The surface this binder covered on its target, a bacterial acyl dehydratase, consisted of a largely nonpolar patch of helices, the edge of a neighbouring β-strand and the loops around them. Every structure and every change in binding described here was predicted, and none was measured.

Target sequence: MPPPVTRAMLALYAGASGDHNPIHIDSDAAVAAGLEDVIAHGMLSMAFLGRMLTARVPVEDLVSFRVTFRAPTPVHARPRCTARVVSVDPPADGSDGPRTARLDLTVRLEDGPVTVRGEAVVRLRDTGAVPAPPH

Starting minibinder, 66 residues: GNLIISPEQVARHFLFALDLLDNRKKPKEEPKKATAKREGDTTTYTFTFRGLTVTITIDTKKLKAQ

Computed backbone of the complex, before any changes:
């Protein structure tokens, strides 16, 4: 589960990324732009799903990972990540390789909207377990 | 800033955000084969990280609102 979005987190990312748009840093600027307060950079919000996957699945078993930004994440939001198995498929080439699971991924703010959608394909090893989202 | 963002920068920004969320140091492996394709209002960025193919799809109007 991702941590709550804090002003410190947003400031650290703004500094490191070089994206200094004041709507991520300065509450007065965000309000002037029509927001209630500062919001996370879109790329940071999309990385919540990446963190969930890499915490549960070895990178070598991640076949593909797709993310789409849907809505801004305000400061102090509590994002919740979910993964839902859409299908479990044999290897596309008919080989003896491991089956794969296609996952539908979502970030939703606690009592709020979906902010990120995603899709992943993961290889299932001998245990066959589909990863659960991190808390 | 309104920087023109290359696909390599998009990949680095995503990986940095991932490391920040994990309280990790920067990843050892740089993103590979970063490309971008624009179709109408949608830009799709693709890169490889540790064998994983990552695709990031952004509506350019929504990106500007960020």
């Amino acid at each position: 589960m991702p941590p709550p979005v804090t002003r410190a987190m947003l400031a650290l990312y703004a500094g490191a990324s070089g994206d200094h748009n004041p709507i991520h840093i300065d509450s007065d600027a965000a309000v002037a732009a029509g927001l209630e307060d500062v919001i996370a950079h879109g790329m940071l919000s999309m990385a919540f799903l990446g963190r969930m996957l890499t915490a549960r699945v070895p990178v070598e078993d991640l076949v593909s990972f797709r993310v789409t930004f849907r809505a801004p994440t305000p400061v102090h939001a509590r994002p919740r990540c979910t993964a839902r198995v859409v299908s479990v498929d044999p290897p596309a080439d008919g080989s003896d390789g491991p089956r794969t699971a296609r996952l539908d991924l979502t970030v939703r703010l606690e009592d709020g909207p979906v902010t990120v959608r995603g899709e992943a394909v993961v290889r299932l090893r001998d245990t066959g377990a589909v990863p659960a989202p991190p808390h | 800033g309104n920087l023109i963002i290359s696909p390599e920068q998009v990949a680095r920004h995503f990986l940095f955000a991932l490391d920040l969320l994990d309280n990790r140091k920067k990843p050892k492996e740089e993103p590979k084969k970063a490309t971008a394709k624009r179709e109408g209002d949608t830009t799709t960025y693709t890169f490889t990280f540790r064998g994983l193919t990552v695709t990031i799809t952004i509506d350019t109007k929504k990106l500007k609102a960020q």

The starting design, which had no reliably modelled position on the target, was the initial lead. The predicted effect of K62→L, judged against it, was neutral. The mutation replaced a positive charge in a binder loop with a hydrophobic group, but the placement stayed uncertain and the lysine was kept.

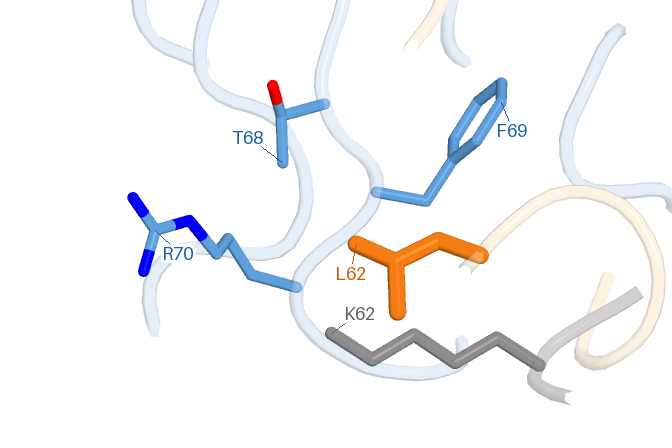
K62→L with target T68, F69 and R70, showing the old side chain in gray, the new one in orange and the target's residues in blue. These views use one predicted model apiece and draw its polar contacts as dashes; some don't hold up in repeat predictions, and the text doesn't count them.

Computationally, the design carrying L21→A bound comparably to the current lead. Trimming this leucine in the binder's first helix left the docking unresolved, so there were no contacts to compare.

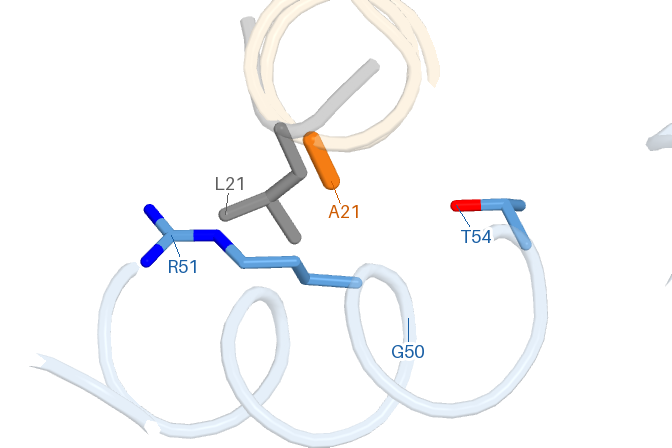
L21→A with target G50, R51 and T54, the old binder superimposed on the new pose.

The next mutation was L18→A, and predicted binding did not change. It removed hydrophobic bulk one turn earlier in the same helix. With neither version convincingly docked, the tie said little about whether the leucine mattered.

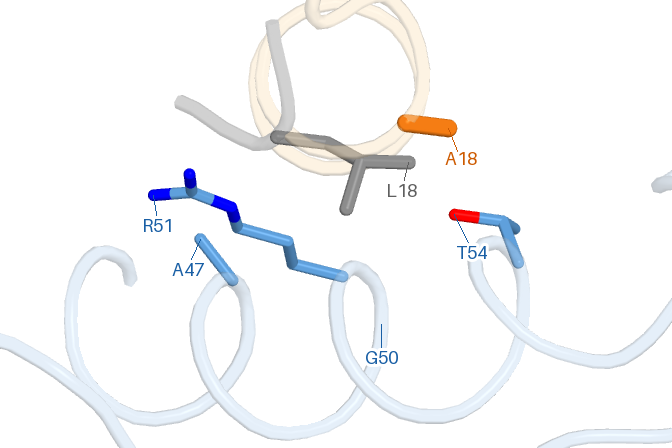
L18→A with target A47, G50, R51 and T54.

When the binder took on F14→Y, its expected engagement with the target stayed level. Tyrosine added a hydroxyl to this helix residue's ring, but no dependable binding mode emerged in which to look for a hydrogen-bond partner.

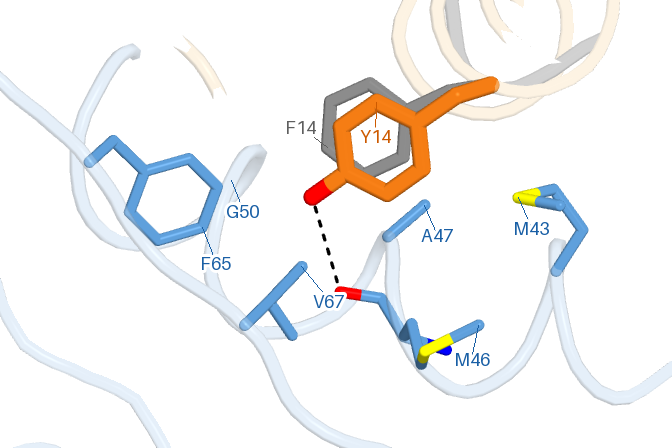
F14→Y with target M43, M46, A47 and F65.

With R50→E introduced, modelled binding stayed about the same. Reversing the charge in this binder loop did not settle where the binder sat.

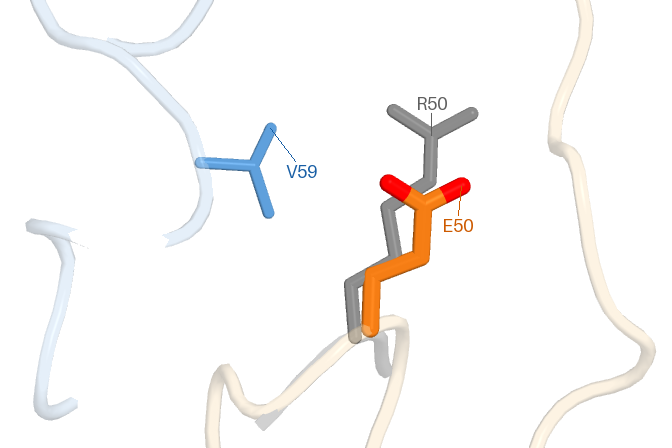
R50→E with target V59.

The computed effect of Q66→E, against the current lead, was neutral. The binder's last residue had no trustworthy placement as glutamine, and as glutamate it only grazed target D19 and H24, probably too lightly for its charge to count.

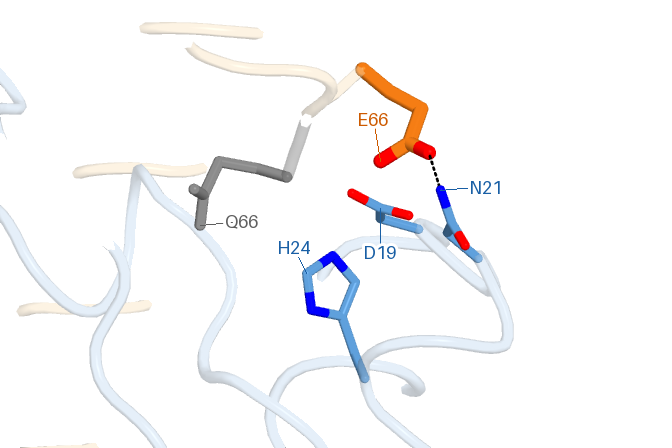
Q66→E with target D19, N21 and H24, the old binder superimposed on the new pose.

The design carrying R50→F was predicted to bind much like the current lead. An aromatic ring in this loop resolved the docking no better than either charge had, and the starting sequence remained the lead.

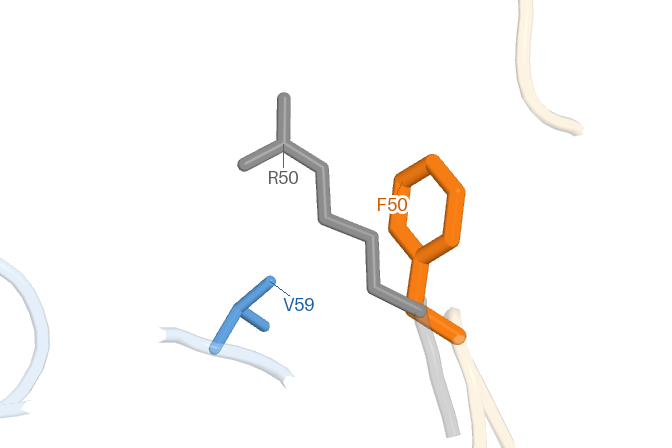
R50→F with target V59.

Next came H13→R, and the predicted outcome was a large improvement. Where the histidine version had no clear placement, the binder's first helix now lay against the target. Binder R13 formed a salt bridge with target D19, rested against target S17 and D19, and made a backbone hydrogen bond to target Y13. Arginine is longer than histidine and more dependably charged, so it plausibly anchored the helix by reaching the acidic loop residue. This design became the current lead.

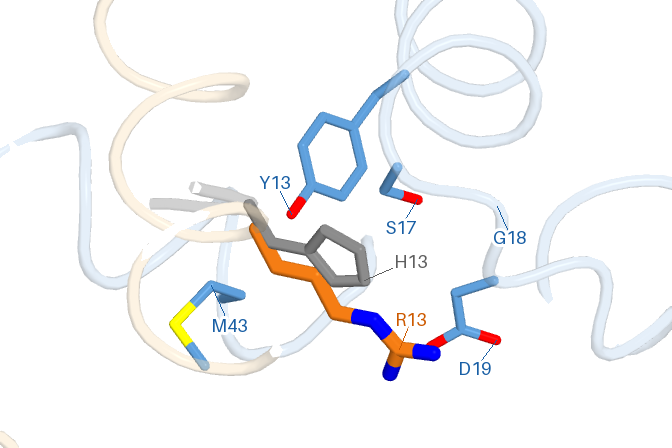
H13→R with target Y13, S17, D19 and M43.

When that lead took on L18→Y, its predicted engagement was severely impaired. The leucine had nestled against A47, G50 and R51 on a target helix, whereas the tyrosine design could not be placed with confidence. Alanine and glycine leave a shallow hollow in a helix surface, which probably accommodated leucine but not a long, rigid ring. Leucine stayed.

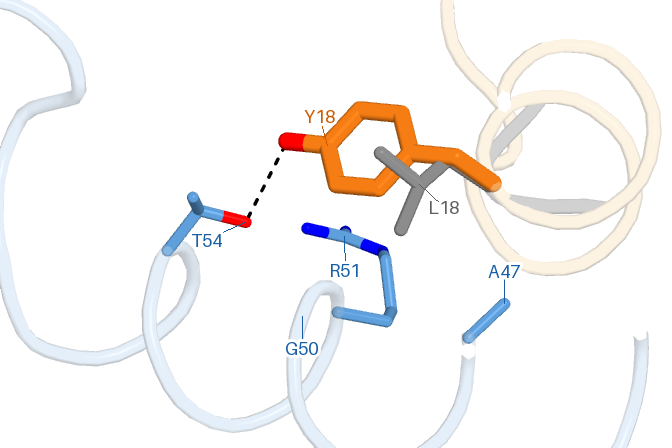
L18→Y with target A47, G50, R51 and T54.

With K26→R introduced, computed binding stayed about the same. This binder loop position kept its positive charge and made no lasting target contact in either form, and the mutation was not carried forward.

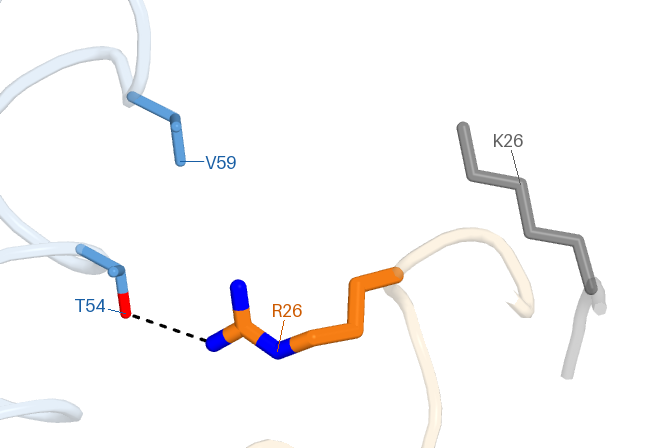
K26→R with target T54 and V59, the old binder superimposed on the new pose.

The modelled effect of F49→L was a reduction in binding, so the lead stood. In the binder's second strand, phenylalanine had merely brushed target V59, and leucine had no persistent contact. Elsewhere, binder V54 gained packing against target F65, but target R51 lost both its packing with binder L18 and its salt bridge with binder D22. The ring may therefore have worked indirectly, bracing the binder's helix against its sheet.

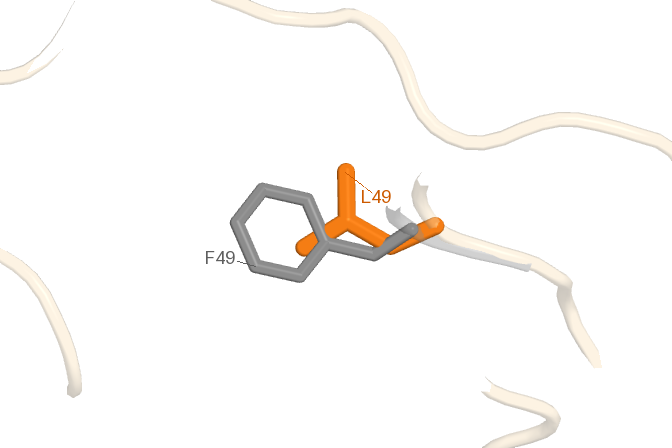
F49→L, with no target residue close enough to be drawn.

Computationally, the design carrying F16→R bound more favorably than the current lead, and replaced it. On the binder's first helix, phenylalanine had touched target A16 and S17, while arginine kept only A16. The contacts alone did not explain the gain. Possibly a charged side chain suited the rim of the interface better than a partly exposed ring.

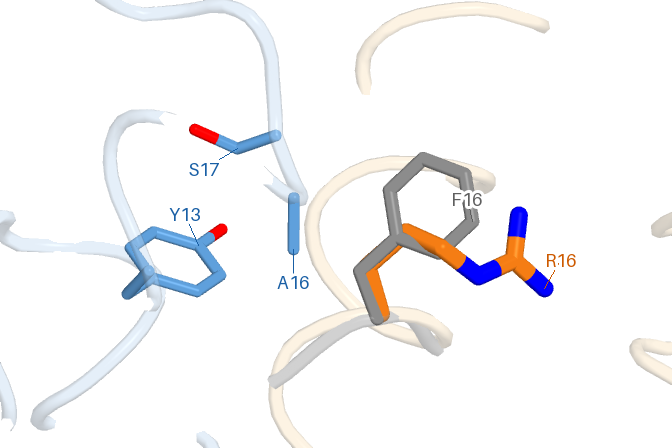
F16→R with target Y13, A16 and S17.

The binder was then given L20→F, with no real change in predicted binding. The helix leucine had leaned on target Y13, and phenylalanine also reached target M9, L12 and L44. Binder V10 and F14 picked up target M43 and M46 respectively, and binder T57 gained a backbone hydrogen bond with target F69, though binder R13 lost its packing against target S17. The wider footprint brought no advantage, and leucine was retained.

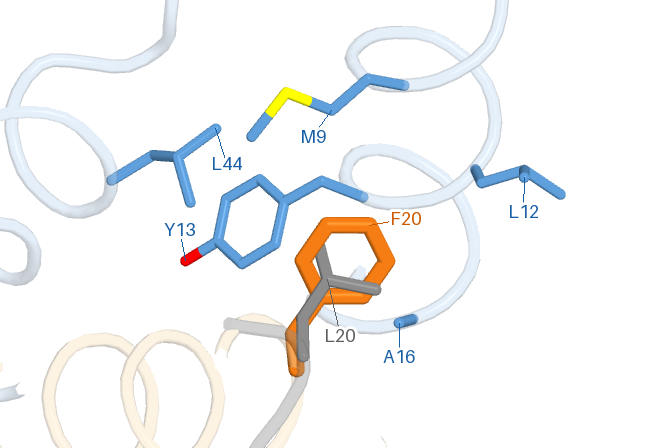
L20→F with target M9, L12, Y13 and L44.

When the binder took on F14→V, its expected engagement fell sharply. The ring had extended from the binder's helix to target M43, A47 and F65, while valine reached only M43 and M46, and the binder shifted. Binder L18 now met target M46 and F65, and binder A17 gained a backbone hydrogen bond to target R51. Meanwhile, binder R13 lost its hydrogen bond to target Y13 and its packing against target S17 and D19. The phenylalanine, which was kept, probably held the binder in register by filling the space between the target's helix and strand.

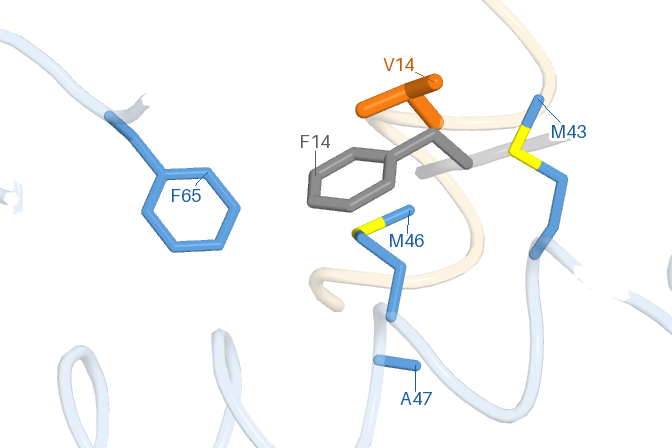
F14→V with target M43, M46, A47 and F65.

With L18→F introduced, predicted binding weakened, leaving the lead unchanged. Of leucine's target partners, phenylalanine kept G50 but traded A47 and R51 for T54, and binder D22 stopped packing against R51. Both aromatics had now done worse here, suggesting a poor shape match, and tyrosine's extra hydroxyl may explain its larger penalty.

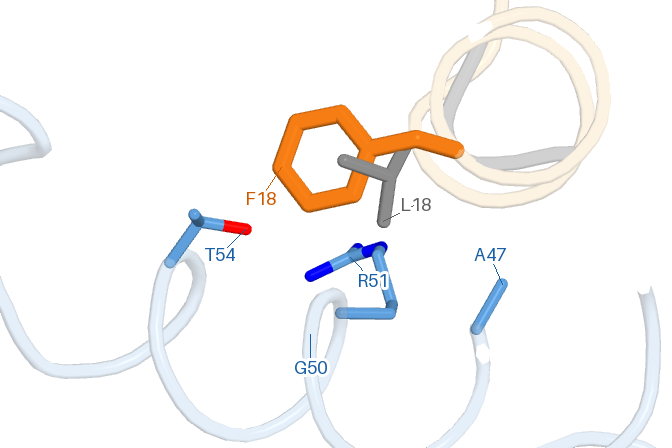
L18→F with target A47, G50, R51 and T54.

Another design carried R13→P, and the computed outcome was a steep decline. The salt bridge to target D19 and the contacts with target Y13 and S17 went, along with any credible docking. Proline both removes the charge and disrupts a helix's backbone hydrogen bonding, so either could have been responsible. Arginine stayed.

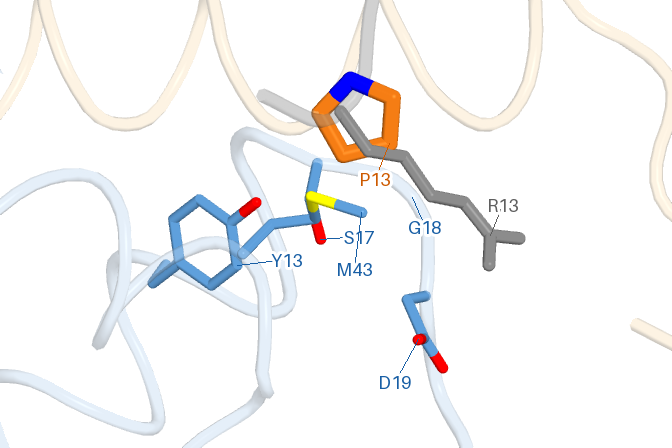
R13→P with target Y13, S17, D19 and M43.

When the binder took on T55→I, its predicted engagement was enhanced, making this the current lead. In the binder's third strand, both residues formed backbone-to-backbone hydrogen bonds with target F65 and V67 and lay against target R66. The only new contact was between binder T53 and target S64. Isoleucine keeps threonine's strand-friendly β-branching but is larger and nonpolar, so it may have covered the aliphatic stem of R66 better and steadied the strand pairing.

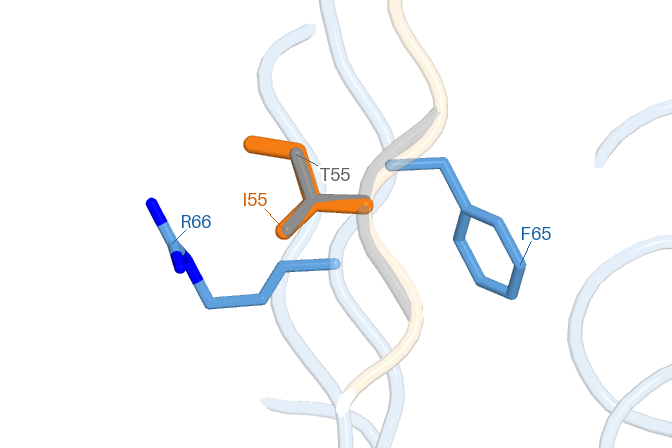
T55→I with target F65 and R66.

The best design overall combined H13→R, F16→R and T55→I. It was predicted to bind far better than the start, with a confidently modelled interface.

Final sequence: GNLIISPEQVARRFLRALDLLDNRKKPKEEPKKATAKREGDTTTYTFTFRGLTVIITIDTKKLKAQ

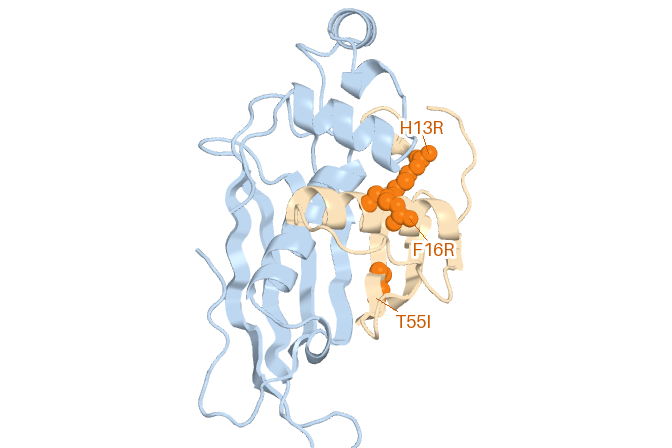
The whole final complex, with the target in pale blue, the binder in pale orange and the side chains from H13→R, F16→R and T55→I as orange spheres.

For this target, the predictions favored a helix over the nonpolar patch and a strand paired with the target's strand edge. On the binder's helix, they favored arginine at 13 to reach target D19, phenylalanine at 14 among target M43, A47 and F65, and leucine at 18 over target A47 and G50. Arginine was preferred to phenylalanine at 16, while 20 accepted leucine or phenylalanine. Binder L21 covered target L44, A47 and F48, and binder D22 formed a salt bridge with target R51, though neither was varied in a well-placed design.

Along the strand, binder residues 53, 55 and 57 paired through the backbone with target V63, F65 and V67, with a nonpolar, β-branched side chain favored at 55 and hydrophobic packing supplied by binder L52 and I56. The predictions argued against proline at binder position 13, aromatic rings at 18, and shrinking F14 or F49, even though the latter hardly met the target.